User: The target is a calcium/calmodulin-dependent protein kinase II association-domain protein from Actinomycetes. The most distinctive residue of its binding site is a greasy isoleucine on a loop, close to charged neighbours. The sequences are these.
Target: MHKEREDAVGVNKEEVGKTLIELEKSYNERFSAGDPGGYLDGFADEVSYFDPILENIVVGKEKTVAWLSSIYSHPHIVRSEYVNPTVHVGDSGDFAVLAYNLKTYVLDEDGNEMQRRAWNATHGYRLVDGQWLIVHSNWAFSQTVTERVAS
Starting binder: DDDDDDFFVIDLDGEDDDDQEERLARIVRRLLEFFQRQLRLLRNAGDGDDNSELVRALELDIRLARQIEKGLKSGTKAGRREVLKALRQLFQ

Predicted structure:
Amino acid sequence: MHKEREDAVGVNKEEVGKTLIELEKSYNERFSAGDPGGYLDGFADEVSYFDPILENIVVGKEKTVAWLSSIYSHPHIVRSEYVNPTVHVGDSGDFAVLAYNLKTYVLDEDGNEMQRRAWNATHGYRLVDGQWLIVHSNWAFSQTVTERVAS
Amino acid sequence: DDDDDDFFVIDLDGEDDDDQEERLARIVRRLLEFFQRQLRLLRNAGDGDDNSELVRALELDIRLARQIEKGLKSGTKAGRREVLKALRQLFQ
């Protein structure tokens, strides 16, 4: 019923959203297979980055790549589950925010899958010369249990 | 062939290696406290529920955080290598 403005200006926000979700999944697939370049190739020069081991936000592709290359060498994630991936696309179709929860799975010592981590992930994307590049990336640990009465 | 102890932590503020290790130790202490709180909350909310997978994941997190603290305190090349191994496991 209600059409998005992107149809009126030639921007299909739904298609942008699908593109960014698939792009993000491709980065994670490479990363999960032990290639930290999976996310690194997607960064814009001006990217800003935060994760749970950083005290302060990191700004700039060179610093962000150096940090991630030192910490995320050779991960062995066997499966990832995306929970509620959500994309907000700007009216001009050249900027978006992608957010989701990510559950990662590894093999335990018996070879069975076990959930290793739950993440909150937020990424800002900008379209630059026909390429979607990450201008912001924030990774945080999800809270796994809360007091239900207090929530 | 060399360990990457000088470059596993970004030089964000022109810090030397000792300052970078102090910062990492502070961050890891906060993460340890976070993991311990999450484990406590999980056990309290469970009341006999089977949360063994999540409990095992948090127990691993706590063990890895302590391994990082120990490796940083050692001041040895081998200790720094153990820190890197633990950090990499922490972020899977």
């Amino acid at each position: 019923m209600h059409k998005e403005r992107e149809d009126a200006v030639g921007v299909n926000k739904e298609e942008v959203g699908k593109t960014l979700i698939e792009l993000e999944k491709s980065y994670n697939e490479r990363f999960s297979a032990g290639d930290p370049g999976g996310y690194l190739d997607g960064f814009a020069d001006e990217v800003s980055y935060f994760d749970p081991i950083l005290e302060n936000i990191v700004v700039g592709k060179e610093k962000t790549v150096a940090w991630l290359s030192s910490i995320y060498s050779h991960p062995h994630i066997v499966r990832s589950e995306y929970v509620n991936p959500t994309v907000h696309v700007g009216d001009s179709g050249d900027f978006a925010v992608l957010a989701y929860n990510l559950k990662t799975y590894v093999l335990d010592e018996d070879g069975n899958e076990m959930q290793r981590r739950a993440w909150n992930a937020t990424h800002g994307y900008r379209l630059v010369d026909g390429q979607w590049l990450i201008v912001h990336s924030n990774w945080a640990f999800s809270q796994t249990v809360t007091e239900r009465v207090a929530s | 062939d060399d360990d990457d102890d000088d470059f596993f932590v970004i030089d964000l503020d022109g810090e030397d290696d000792d300052d970078q290790e102090e910062r990492l130790a502070r961050i890891v202490r906060r993460l340890l406290e976070f993991f311990q709180r999450q484990l406590r909350l999980l056990r309290n909310a469970g009341d006999g529920d089977d949360n063994s997978e999540l409990v095992r994941a948090l127990e691993l997190d706590i063990r890895l955080a302590r391994q990082i603290e120990k490796g940083l305190k050692s001041g040895t090349k081998a200790g720094r290598r153990e820190v890197l191994k633990a950090l990499r496991q922490l972020f899977q």
Which part of the binder meets that isoleucine, I53?

Model: In the starting model, the binder's L24 and I27 on helix 2 and L87 and F91 on helix 4 all pack against the target's I53. Around that nonpolar patch the target carries charge: E55 pairs with the binder's R26, while R116 and R117 pair with the binder's D61. The binder's F34 and F35 rest on the target's F141. Every structure here is modelled, and whether a change helps, hurts or leaves binding alone was judged by computation, not measurement. The starting design is the first current lead.

User: Take L12, in the loop ahead of helix 2. How is predicted binding affected by L12I?

Model: It isn't, really; this candidate is predicted to be level with the current lead, which stays as it was. The old leucine only skims the target's L54, V58 and K63, while I12 settles against V58. Elsewhere, the binder's Q38 gains an H-bond to T144. Both side chains are nonpolar and similar in size, which probably explains the small effect.

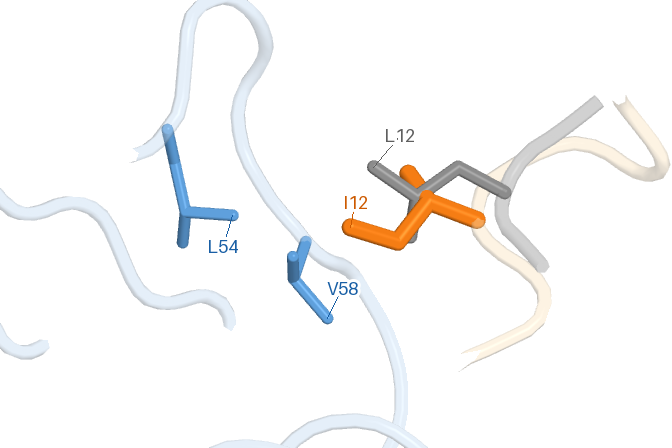
Close-up of L12I near the target's L54 and V58, with the old side chain in gray, the new one in orange and the target in blue. Only one of the repeated predictions is pictured each time, with dashes for its possible hydrogen bonds; the text follows the consensus of the predictions, so the two can differ.

User: Next, two changes on helix 2 together: R30H and L41Y. Is the pair likely to strengthen binding?

Model: No, it probably weakens it, so the current lead is kept. R30 sits loosely near the target's E55, and H30 has no steady contact. L41 grazes V145, and the larger Y41 packs against it. Meanwhile the binder's F34 loses F141 and its F91 loses I71. Those lost nonpolar contacts fit the predicted decline, but the two changes came together, so neither can be blamed alone.

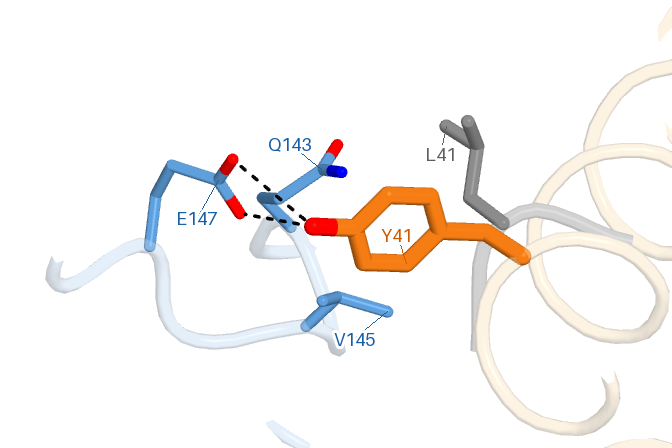
Close-up of L41Y near the target's Q143, V145 and E147.

User: F91 is near the end of helix 4. Suppose F91M were present. Would this become a poorer binder of the target?

Model: No, a better one, by prediction, and M91 is carried into the new current lead. F91 packs on the target's D51, P52, I53, I71, Y72 and W119. M91 keeps the first four and gives up the two aromatic ones, Y72 and W119. Methionine is still nonpolar, which suits I53 and I71, but a shorter list of contacts doesn't explain why binding should improve.

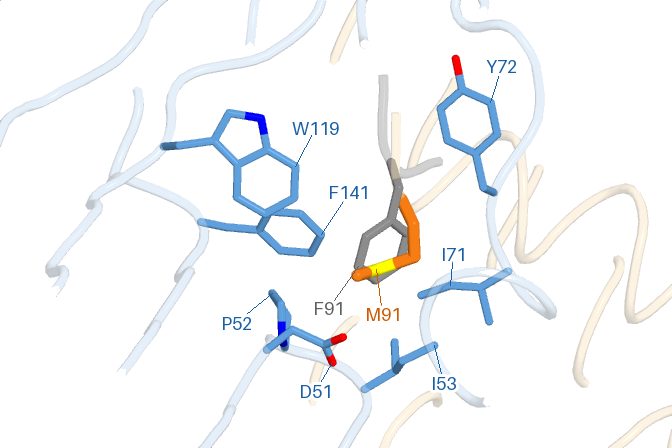
Close-up of F91M among the target's D51, P52, I53, I71, Y72, W119 and F141.

User: Now I10L in the early loop, paired with L60M on helix 3. Could they boost the binder's affinity for the target?

Model: Not by prediction: binding likely stays level, and the current lead is unchanged. I10 packs on the target's W67, and L10 adds V58 and K63 to that. At position 60, leucine and methionine both lie against R116. All four side chains are nonpolar, so the character of the surface hardly shifts, and the extra contacts at L10 bring no predicted gain.

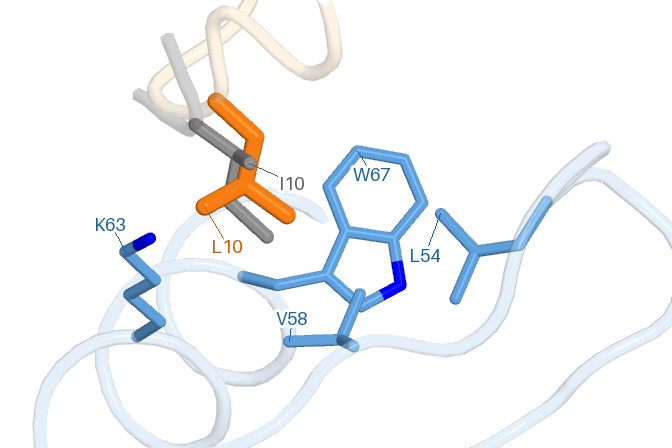
Close-up of I10L near the target's L54, V58, K63 and W67.

User: Try E53D on helix 3 together with L87V on helix 4. How is the predicted favourability of binding affected?

Model: It goes up, and both changes join M91 in the new current lead. E53 packs on the target's M114, and D53 does the same with a shorter side chain that keeps the negative charge. L87 packs on I53, while the smaller V87 reaches both I53 and I71. The added I71 contact may contribute, but the changes were made together, so the credit can't be divided.

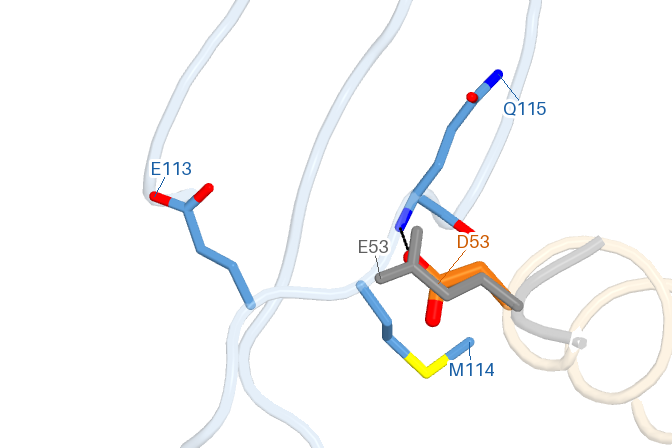
Close-up of E53D near the target's E113, M114 and Q115.

User: N44 is toward the end of helix 2. Judge the N44I candidate: does predicted binding drop?

Model: No, it holds steady, and the current lead stays. Neither N44 nor I44 has a steady contact with the target, so swapping a polar side chain for a nonpolar one has little to act on at the interface. The binder's L41 does lose its packing on V145 in this model, with no predicted cost.

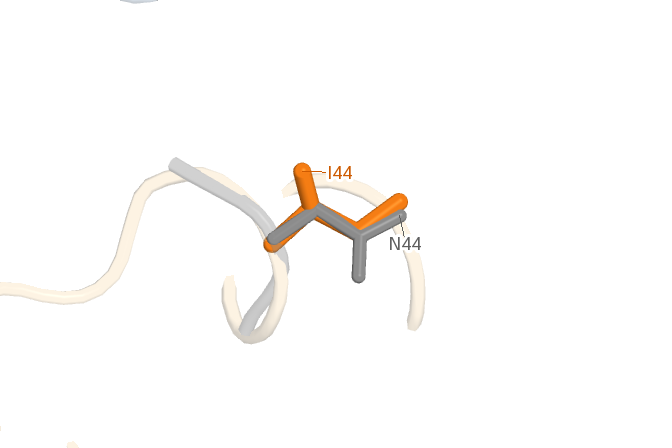
Close-up of N44I, where no target residue is close enough to be drawn.

User: What about Q38E, also on helix 2? How is binding affected?

Model: It isn't, really, according to the prediction, and the current lead remains. Q38 packs on the target's Q143, and its side chain H-bonds to T144 and to the backbone of T144 and V145. E38 keeps all of those H-bonds and loses only the Q143 packing. The binder's D13 also gains a salt bridge with K63. Glutamate is as long as glutamine and still polar, which likely lets it do the same job.

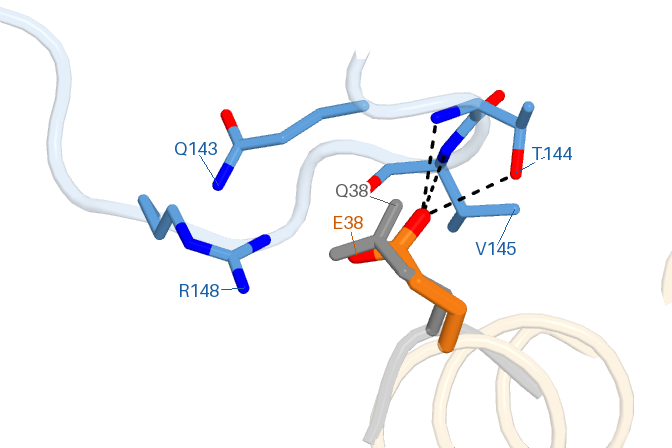
Close-up of Q38E near the target's Q143, T144, V145 and R148.

User: R29K is another helix 2 change, one positive charge for another. Is it likely to strengthen binding?

Model: No, it is probably neutral, and the current lead stays. Neither R29 nor K29 holds a steady contact with the target, and the charge is unchanged, so a small effect is unsurprising. Elsewhere the binder's F34 gains packing on F141 while its L60 loses R116.

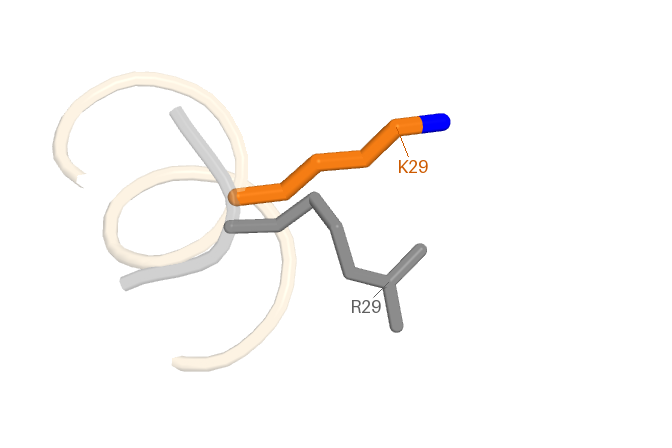
Close-up of R29K, where no target residue is close enough to be drawn.

User: Back to helix 3. Suppose D53F were present, an aromatic ring in place of an acid. Would this become a poorer binder?

Model: No, about as good as before, by prediction, so D53 stays in the current lead. Both side chains pack on the target's M114. The binder's L54 gains Q115, while V9 loses S70 and Q38 loses its H-bond to the backbone of V145. M114 is nonpolar, so it can plausibly accept a phenylalanine, and a negative charge does not look essential here.

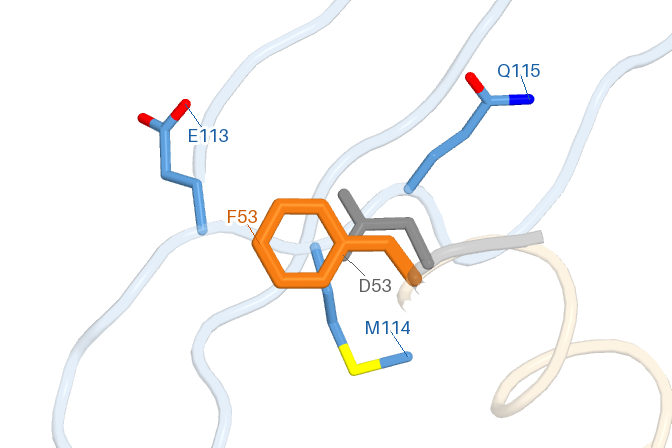
Close-up of D53F near the target's E113, M114 and Q115.

User: Now a pair: L60F on helix 3 and L90Q on helix 4. Could they boost affinity?

Model: No, they likely reduce it, and the current lead is kept. At the changed positions the contacts look the same: F60 still packs on the target's R116, and Q90 keeps the H-bond that L90's backbone makes to R117. The visible loss is at the binder's Q38, whose H-bonds to the backbone of T144 and V145 disappear. That may account for the drop, though the contacts don't show which change is responsible.

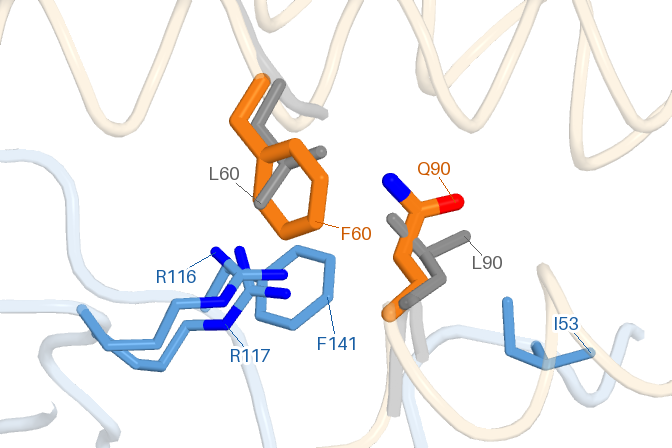
Close-up of L90Q and L60F near the target's I53, R116, R117 and F141.

User: Position 12 again, this time with a polar side chain: L12N. How is the favourability of binding affected?

Model: It is unaffected, as far as the prediction shows, and L12 stays in the current lead. L12 packs on the target's V58, whereas N12 has only a marginal contact with N56. The binder's I10 moves onto V58, and V9 loses S70. A nonpolar neighbour covering V58 may be what offsets the lost leucine.

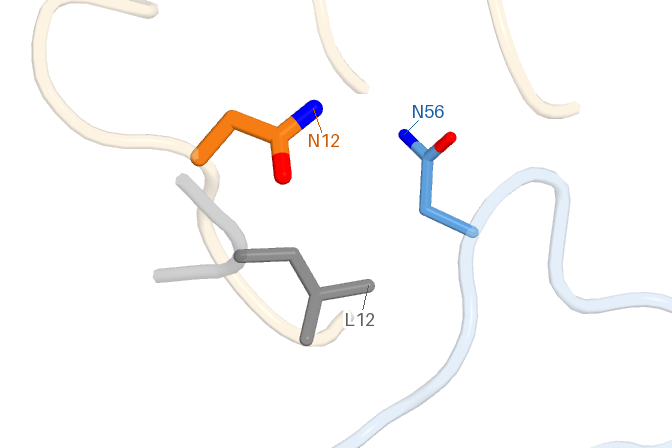
Close-up of L12N near the target's N56, with the old binder laid onto the new pose.

User: Judge the candidate with D6N on helix 1 and V9A in the loop after it: does predicted binding drop?

Model: No, it holds steady, leaving the current lead in place. Position 6 has no steady target contact with either residue. V9 packs on the target's S70, while the smaller A9 makes only faint contact with A66 and S70. Q38 also loses its H-bond to the backbone of V145. The V9 contact is probably a minor one, since trimming it costs nothing noticeable here.

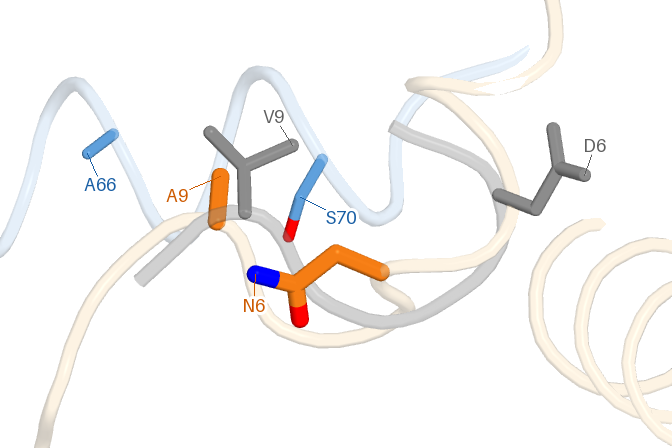
Close-up of V9A and D6N near the target's A66 and S70.

User: Q38 returns, now with a nonpolar replacement. How is binding affected by Q38V?

Model: Negatively, by prediction, so Q38 stays in the current lead. Q38's packing on the target's Q143 goes, as do its H-bonds to T144 and to the backbone of T144 and V145. V38 merely brushes T144, and the binder's V9 loses S70 as well. The likely reason is plain: valine's side chain cannot form H-bonds, whereas glutamine and glutamate can.

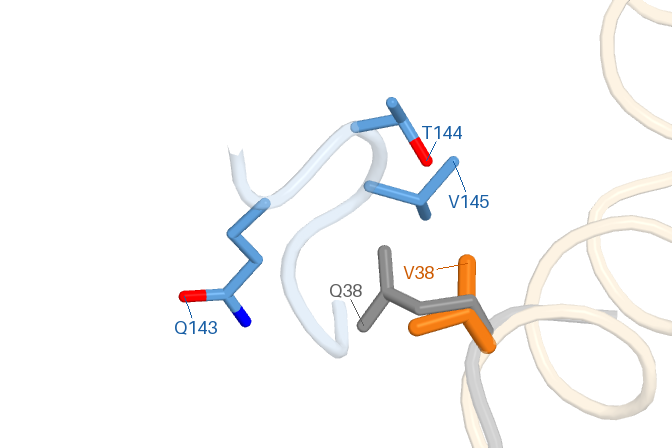
Close-up of Q38V near the target's Q143, T144 and V145.

User: On helix 4, R88W trades a positive charge for a large aromatic. Is it likely to strengthen binding?

Model: No, it is probably neutral, and R88 stays in the current lead. R88 packs on the target's I71 and its side chain H-bonds to the backbone of S70. W88 spreads over F31, I71, Y72, S73 and H74, with an H-bond to the backbone of H74. Around it, M91 trades I71 for W119, F34 trades Q143 for F141, Q92 gains an H-bond to the backbone of H76, and V9 loses S70. The gains and losses may roughly cancel.

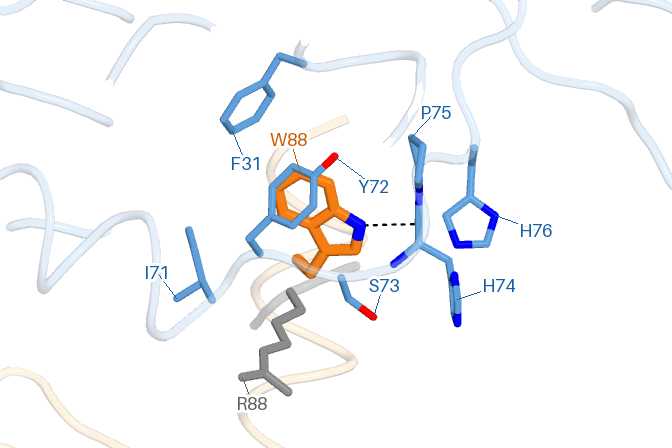
Close-up of R88W near the target's F31, I71, Y72, S73, H74, P75 and H76.

User: Suppose L31K on helix 2 and D61E on helix 3 were both present. Would this become a poorer binder?

Model: Yes, a much poorer one, by prediction, and the current lead stands. L31 packs on the target's P52 and F141, and D61 forms salt bridges with R116 and R117. With both changes the model no longer settles on a trustworthy arrangement, so there are no new contacts to read. Placing lysine's charge against nonpolar P52 and F141 is a plausible cause, since D61E keeps its charge, but the pair was never separated.

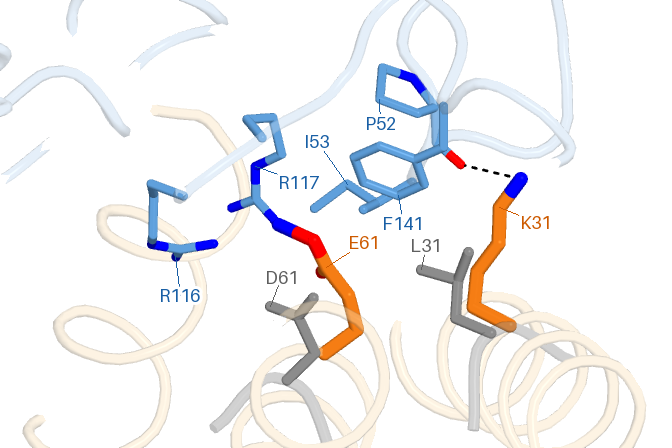
Close-up of L31K and D61E near the target's P52, I53, R116, R117 and F141.

User: Consider L64A, further along helix 3. Could it boost affinity?

Model: No, binding likely stays level, and the current lead is unchanged. L64 is only loosely near the target's R116, and the smaller A64 has no steady contact. The binder's V9 also loses S70. With so little contact to begin with, trimming the side chain probably removes little.

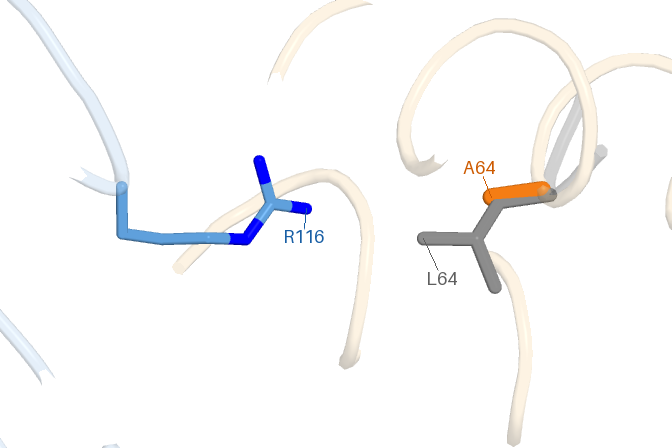
Close-up of L64A near the target's R116.

User: And L41A on helix 2, a large nonpolar side chain cut down to a small one? How is the favourability of binding affected?

Model: It is predicted to be unaffected, so L41 stays. L41 packs on the target's V145 and E147, and A41 keeps V145 but not E147. V9 loses S70, and Q38 loses its H-bond to the backbone of V145. Alanine is still nonpolar, which may be enough beside V145.

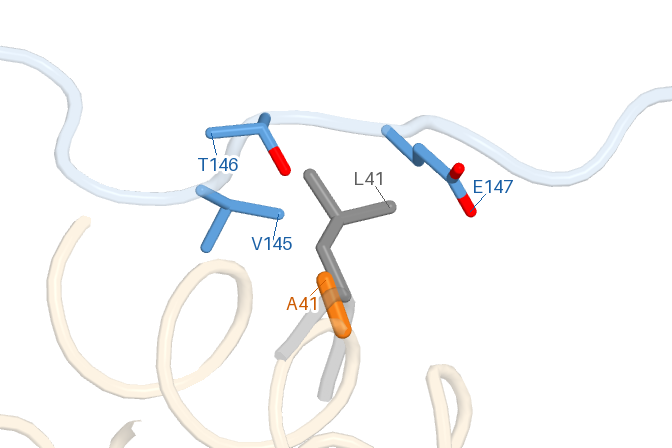
Close-up of L41A near the target's V145, T146 and E147.

User: Which design comes out best overall?

Model: The lead carrying F91M, E53D and L87V, which is predicted to bind far better than the starting design. Whether it really binds is unknown.
Final binder: DDDDDDFFVIDLDGEDDDDQEERLARIVRRLLEFFQRQLRLLRNAGDGDDNSDLVRALELDIRLARQIEKGLKSGTKAGRREVLKAVRQLMQ

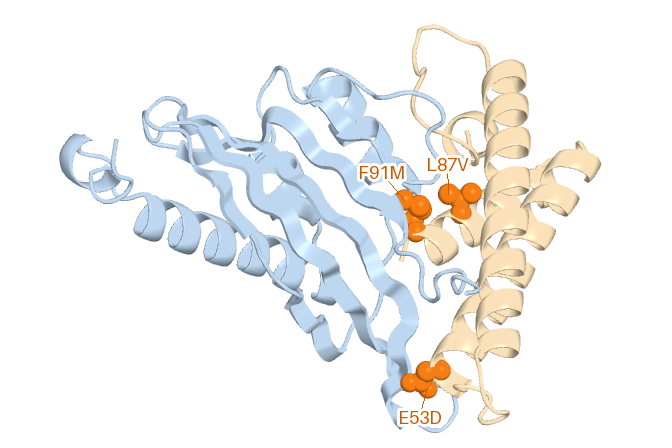
The whole final complex, with the target in pale blue, the binder in pale orange and the side chains that differ from the start as orange spheres.

User: So what does this target want from a binder?

Model: The predictions favor a nonpolar core facing I53, I71, P52 and F141. Position 91 suits methionine better than phenylalanine, the clearest single improvement. Valine at 87 belongs to a favorable pair, so its own share is uncertain. L31 should probably stay nonpolar, because lysine there featured in the collapse, although D61E was present too.

Position 38 needs a polar side chain that can H-bond around T144 and V145: glutamine and glutamate serve equally, and valine does not. The H-bond to the backbone of T144 seems the one to protect. It vanished in two candidates predicted to be worse, while losing only the V145 backbone H-bond was repeatedly harmless.

Charge should match charge. In the final model, R26 faces E55, R37 faces E147, and D61 faces R116 and R117. These pairings are sensible to keep, though none was tested alone.

Other positions are more forgiving. Position 12 accepts leucine, isoleucine or asparagine; 88 accepts arginine or tryptophan; 53 accepts aspartate or phenylalanine. Trimming L41 or L64 to alanine costs little. At 60, methionine was tolerated in one pair and phenylalanine appeared in a weaker one, so leucine is the cautious choice. Above all, avoid stripping the H-bonding group from 38 or putting a positive charge at 31, and don't assume that more contacts mean better predicted binding.